The target was outer membrane protein assembly factor BamC from Kangiella koreensis.

Target sequence: CSWFSAKDGTEDIDDRYMKSQQDLELQVPPNVKQIEVQDRYRVPEGVIITNRNAKGKALSLDPPQLLLVGGDGVREDSEQSHPTVWVRHQDTPFMNYVSRFMMQKNIPVISSTEKQISSDWISDEDEDIFSQYIGSYNLDGQRHKVTLEIIGQNANEVAVQARNTQSQRLVDDKWVTMNTSKTVASQFLNAFLGFYDTERTKEARERILEEGTINVSLGTNSQGQIALIAERDLIAIWEHLPSVLEDLNLSVSDRDQSAGIYYFNVKEPETGFWAWLWGNDETNAKVDMEPGDYQIHLAATTYGVSMTFKDEEGNLLDSNLVTKIYPEFAASFKSRGK

Starting nanobody, numbered sequentially along the chain: QVQLVESGGGLVQAGGSLRLSCAASGFTFSSYIMAWFRRAPGKEREFVAAISWSGRTIFYTDSVKGRFTISRDHAKNTVSLQMNSLRPEDTAVYYCAADLTGYYFDRPSEYDYWGQGTRVTVSA

All structures and binding effects here were computed, and experiments might show something different.

## Round 1: Positions 57, 103 and 104

The binder received Thr57 to Met in CDR2, with Tyr103 to Asn and Tyr104 to Gln in CDR3. Thr57 had rested on target Met102 and Met103 and hydrogen-bonded to the Ile107 backbone, while Tyr103 had engaged target Gln104, and Tyr104 target Arg100 and Glu199.

Together, these replacements were a large setback for predicted binding and were dropped. No reliable complex emerged, perhaps because two rings and a backbone hydrogen bond were too much to give up.

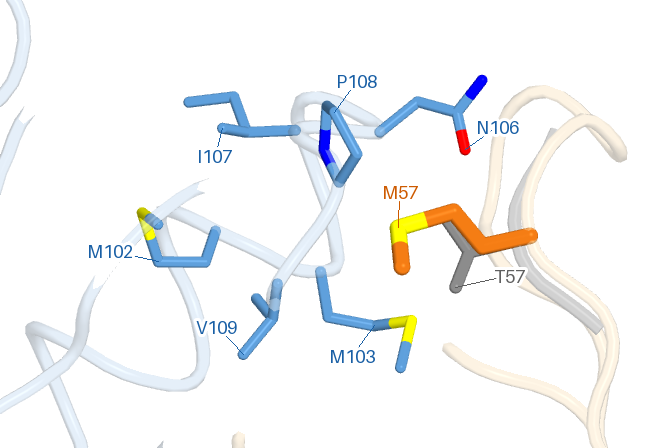
Thr57 to Met near target Met102, Met103 and Ile107, with the old binder overlaid on the new pose (old side chain gray, new orange, target residues blue). In every panel, a dashed line is a polar contact in that particular model; the text counts only contacts that most of the models share.

## Round 2: Positions 31, 58 and 100

Ser31 to Arg in CDR1, Ile58 to Thr in CDR2 and Leu100 to Ser in CDR3 altered binder residues with no lasting target contact.

The modelled complex was likely slightly looser than with the starting design, which stayed. Ser100 only grazed target Lys7, leaving the decline unexplained.

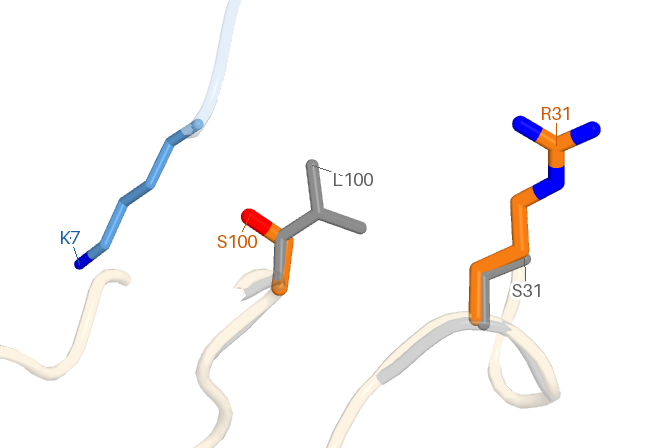
Ser31 to Arg and Leu100 to Ser, overlaid, with target Lys7.

## Round 3: Positions 59, 103, 105 and 107

This round combined Phe59 to Asp, Tyr103 to Trp, Phe105 to Asp and Arg107 to Trp. Phe59 in CDR2 had covered a largely hydrophobic target patch including Met102, Met103, Val109 and Ile117. In CDR3, Phe105 had lain against target Ser99, Arg100 and Met103, Tyr103 against Gln104, and Arg107 near the similarly charged Arg100.

Carrying these, the binder was severely impaired in predicted binding, and the starting design stayed. No convincing pose was found. The aspartates were plausible culprits, since burying charge against methionines is costly.

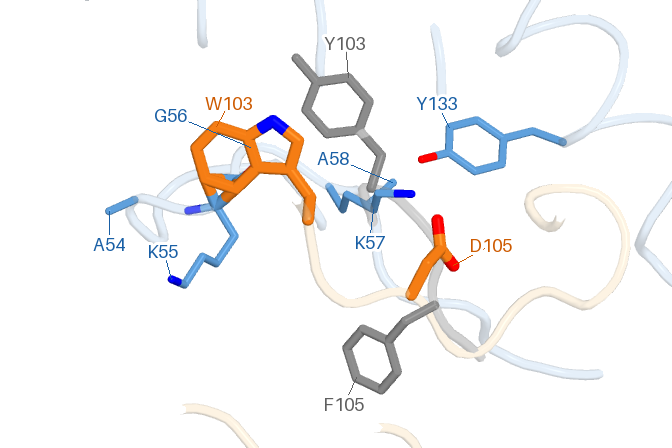
Tyr103 to Trp and Phe105 to Asp, overlaid, with target Lys55, Lys57 and Tyr133.

## Round 4: Position 58 and CDR3

Ile58 to Thr, Leu100 to Ser and Tyr103 to Trp returned, alongside Arg107 to Thr and Glu110 to Arg. Only Tyr103, hydrogen-bonded to target Gln104, and Arg107, beside target Arg100, had had steady neighbours across the interface.

The combination seemed favorable to predicted binding and became the best design so far. Trp103 leaned on target Gln104, Thr107 brushed Arg100, and Arg110 formed a salt bridge with target Glu206. Relieving a repulsion while adding an attraction probably helped, though neither was tested alone.

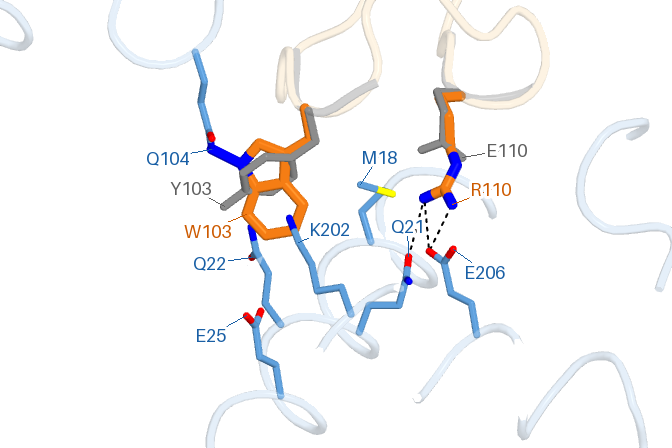
Tyr103 to Trp and Glu110 to Arg, overlaid, with target Gln104, Lys202 and Glu206.

## Round 5: Positions 31 and 103

Ser31 to Asp changed a binder residue with no steady partner, and Trp103 to Tyr changed the ring lying on target Gln104.

The binder was predicted to bind about as before, so neither was kept. The pose shifted, but Tyr103 still lay on Gln104, suggesting that either aromatic could serve.

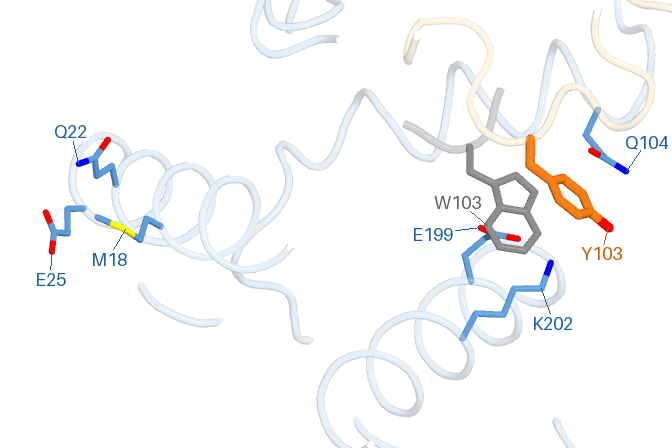
Trp103 to Tyr with target Gln104, Glu199 and Lys202.

## Round 6: CDR2 and CDR3 together

Ser52 to Asn and Trp53 to Tyr came with Ser100 to Arg, Thr101 to Ile and Trp103 to Tyr. Ser52 had hydrogen-bonded to target Asn106 and Trp103 had rested on target Gln104, which Trp53 and Thr101 only skimmed. Ser100 had no partner.

The computed effect on binding was neutral, and the round 4 design stayed. Asn52 hydrogen-bonded to target Asn106 and the Met103 backbone, and Tyr103 to target Gln38, Glu199 and Lys202. These extra bonds brought no clear gain, possibly because they merely replaced bonds to water.

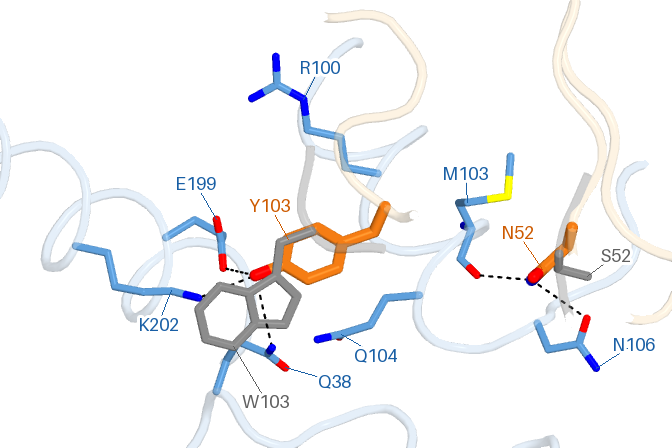
Trp103 to Tyr and Ser52 to Asn with target Met103, Asn106, Glu199 and Lys202.

## Round 7: Positions 101 and 103

Thr101 to Ile and Trp103 to Tyr were tried as a pair. Both old residues had touched target Gln104, the threonine only lightly.

In this binder, the pair was probably a setback for predicted binding and was dropped. In a shifted pose, Tyr103 reached target Phe195, Glu199 and Lys202, while Ile101 grazed Gln104. These contacts did not explain a loss.

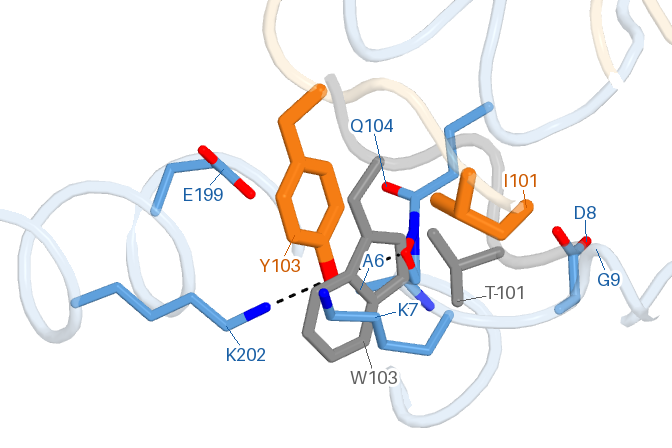
Trp103 to Tyr and Thr101 to Ile with target Gln104, Glu199 and Lys202.

## Round 8: Position 59 and CDR3

Phe59 to Ile accompanied Ser100 to His, Ser109 to Val and Tyr111 to Trp. Only Phe59 had made steady contact, across the target's hydrophobic patch.

The modelled complex was looser than with the best design so far, which stayed. Ile59 kept target Met103 and Val109 but lost Ser99, Met102 and Ile117. Binder Phe105 also left Met103, and Tyr104 lost its bond to target Glu199. A smaller, branched side chain probably could not cover the patch as the ring had.

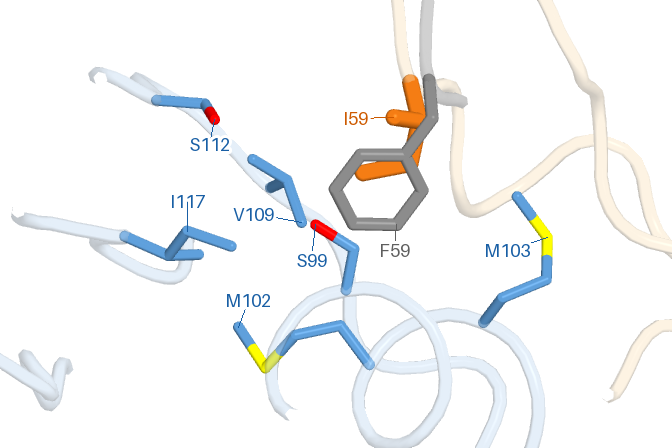
Phe59 to Ile with target Met102, Met103, Val109 and Ile117.

## Round 9: CDR1 and CDR3 together

Ser30 to Arg and Ser31 to Asp, both at noncontacting positions, joined Thr101 to Tyr, Trp103 to Tyr and Asp106 to Glu. Thr101 and Trp103 had bordered target Gln104, and Asp106 had paired with target Arg100.

Carrying these, the binder improved in predicted binding and became the best design so far. The pose shifted, the Tyr101 backbone hydrogen-bonded to target Gln104, and Tyr103 settled among target Arg100, Gln104, Phe195 and Glu199. Glu106 kept the salt bridge, while Arg110 lost its own. A better-seated CDR3 may have been responsible, but no single replacement could be credited.

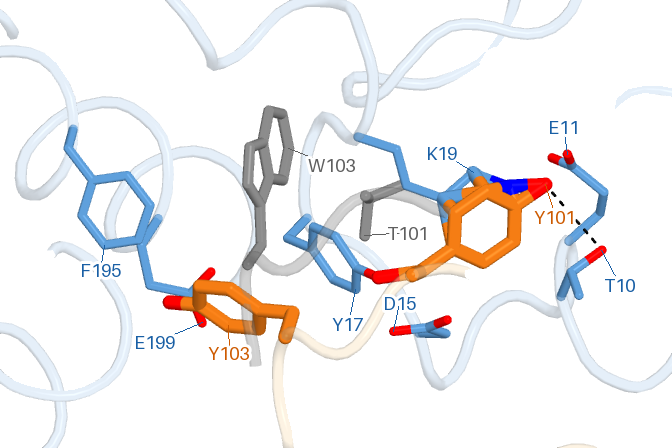
Trp103 to Tyr and Thr101 to Tyr with target Tyr17, Phe195 and Glu199.

## Round 10: Positions 53 and 103

The replacements were Trp53 to Tyr and Tyr103 to Leu. Trp53 had lain on target Gln104 and Asn106, and Tyr103 in the site around target Phe195.

The pair seemed strongly unfavorable to predicted binding and was discarded. The binder could not be placed reliably. Because Tyr53 had been tolerated in round 6, suspicion fell on losing the ring at 103.

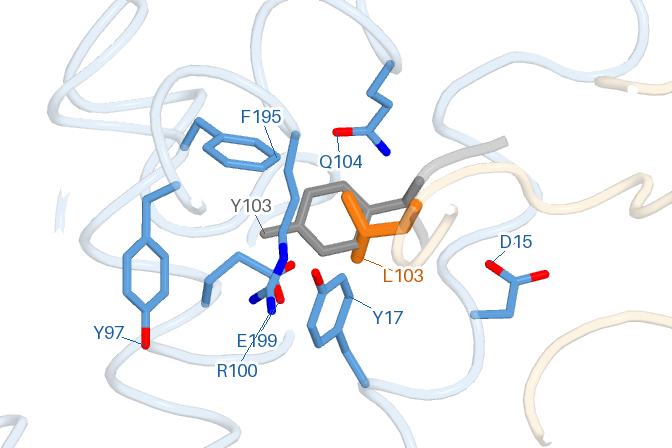
Tyr103 to Leu with target Arg100, Gln104, Phe195 and Glu199.

## Round 11: Positions 106 and 107

Glu106 to Asp shortened the binder acid paired with target Arg100, and Thr107 to His enlarged a residue without steady contact.

The binder was now predicted to bind slightly less readily, so neither was kept. Both new residues only brushed Arg100. Losing that salt bridge may have outweighed the restored one between binder Arg110 and target Glu206, although aspartate had managed the pairing in an earlier pose.

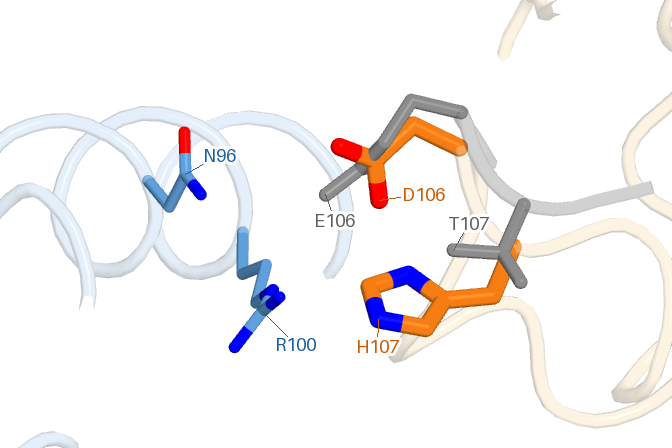
Glu106 to Asp and Thr107 to His with target Asn96 and Arg100.

## Round 12: Positions 104 and 106

Tyr104 to Arg and Glu106 to Ala replaced a ring lying against target Arg100 and the acid paired with it.

The computed effect on binding was positive, making this the best design so far. In a shifted pose, Arg104 formed salt bridges with target Glu199 and Glu206, apparently outweighing its closeness to positive Arg100. Ala106 grazed target Phe4 and Ser5, and binder Asp99 gained a salt bridge with target Lys19. The acid at 106 thus appeared dispensable in this setting.

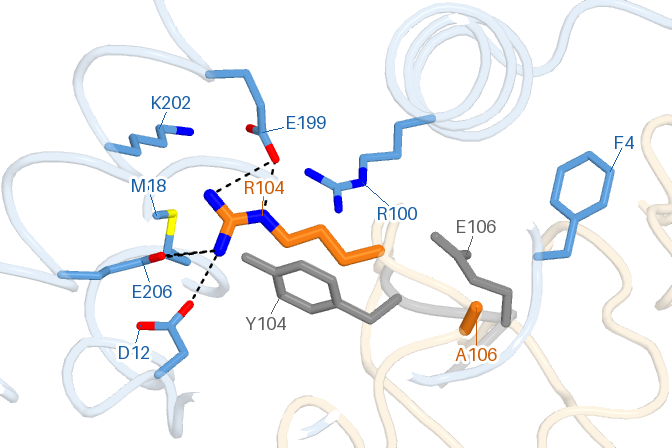
Tyr104 to Arg and Glu106 to Ala with target Phe4, Arg100, Glu199 and Glu206.

## Round 13: Position 104

Arg104 to Glu alone reversed the binder charge facing target Glu199, Glu206 and Arg100.

The replacement was a large setback for predicted binding and was dropped. Glu104 paired with target Arg100 but sat near Glu203, the pose moved, and the bridges to target Glu199, Glu206 and Lys19 disappeared. The target's acids, more than its arginine, seemed to set the preference here.

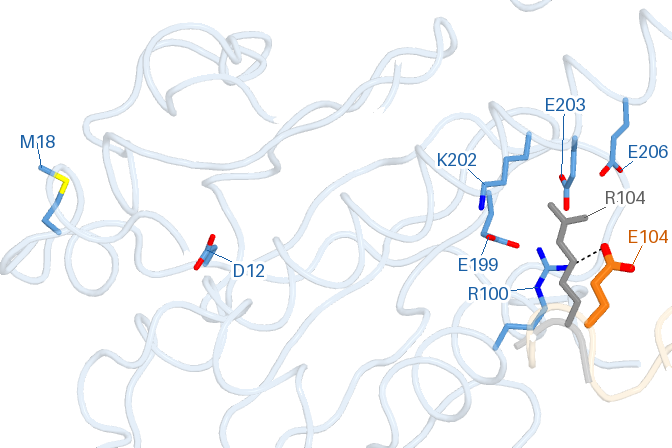
Arg104 to Glu with target Arg100, Glu199, Glu203 and Glu206.

## Round 14: Position 52

Ser52 to Trp replaced a small CDR2 residue hydrogen-bonded to target Asn106.

The complex was predicted to be far looser than with the best design so far, which stayed. No dependable pose emerged. Serine and asparagine had both bonded to Asn106, so the indole was probably too bulky.

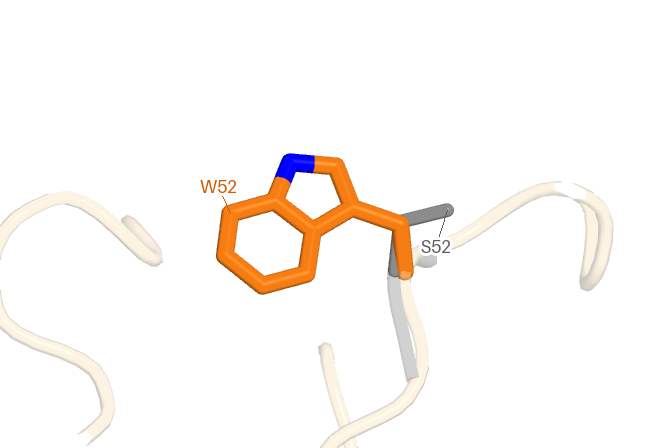
Ser52 to Trp, overlaid, with no target residue near enough to draw.

## The design and its target

The overall best came from round 12, with predicted binding far better than at the start and a moderately confident interface. It carried Ser30 to Arg, Ser31 to Asp, Ile58 to Thr, Leu100 to Ser, Thr101 to Tyr, Tyr104 to Arg, Asp106 to Ala, Arg107 to Thr and Glu110 to Arg.

Final sequence: QVQLVESGGGLVQAGGSLRLSCAASGFTFRDYIMAWFRRAPGKEREFVAAISWSGRTTFYTDSVKGRFTISRDHAKNTVSLQMNSLRPEDTAVYYCAADSYGYRFATPSRYDYWGQGTRVTVSA

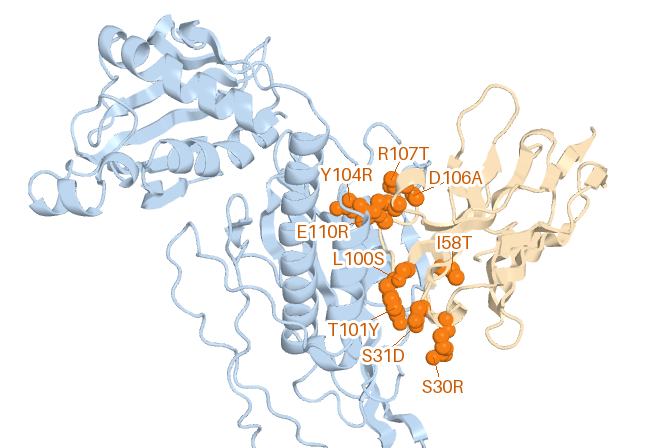
The final complex, with the target pale blue, the binder pale orange and side chains differing from the start as orange spheres.

The predictions favored binder phenylalanines at 59 and 105 over the target's Met103 patch, and an aromatic at 103 beside target Gln104. In CDR2 they favored a small polar residue at 52 for target Asn106. Nearby, Ser54 also bonded to Asn106, Thr57 to the target's Ile107 backbone and Arg56 to its Asp126 and Asp128, though none was tested alone.

In CDR3 they favored positive charge toward the target's acids, most clearly Arg104 against Glu199 and Glu206, and less certainly Arg110 against Asp12, Asp15 and Glu206. They disfavored an acid at binder position 104 and great bulk at 52, and, judging only from combined replacements, the loss of the rings at 59, 103 and 105.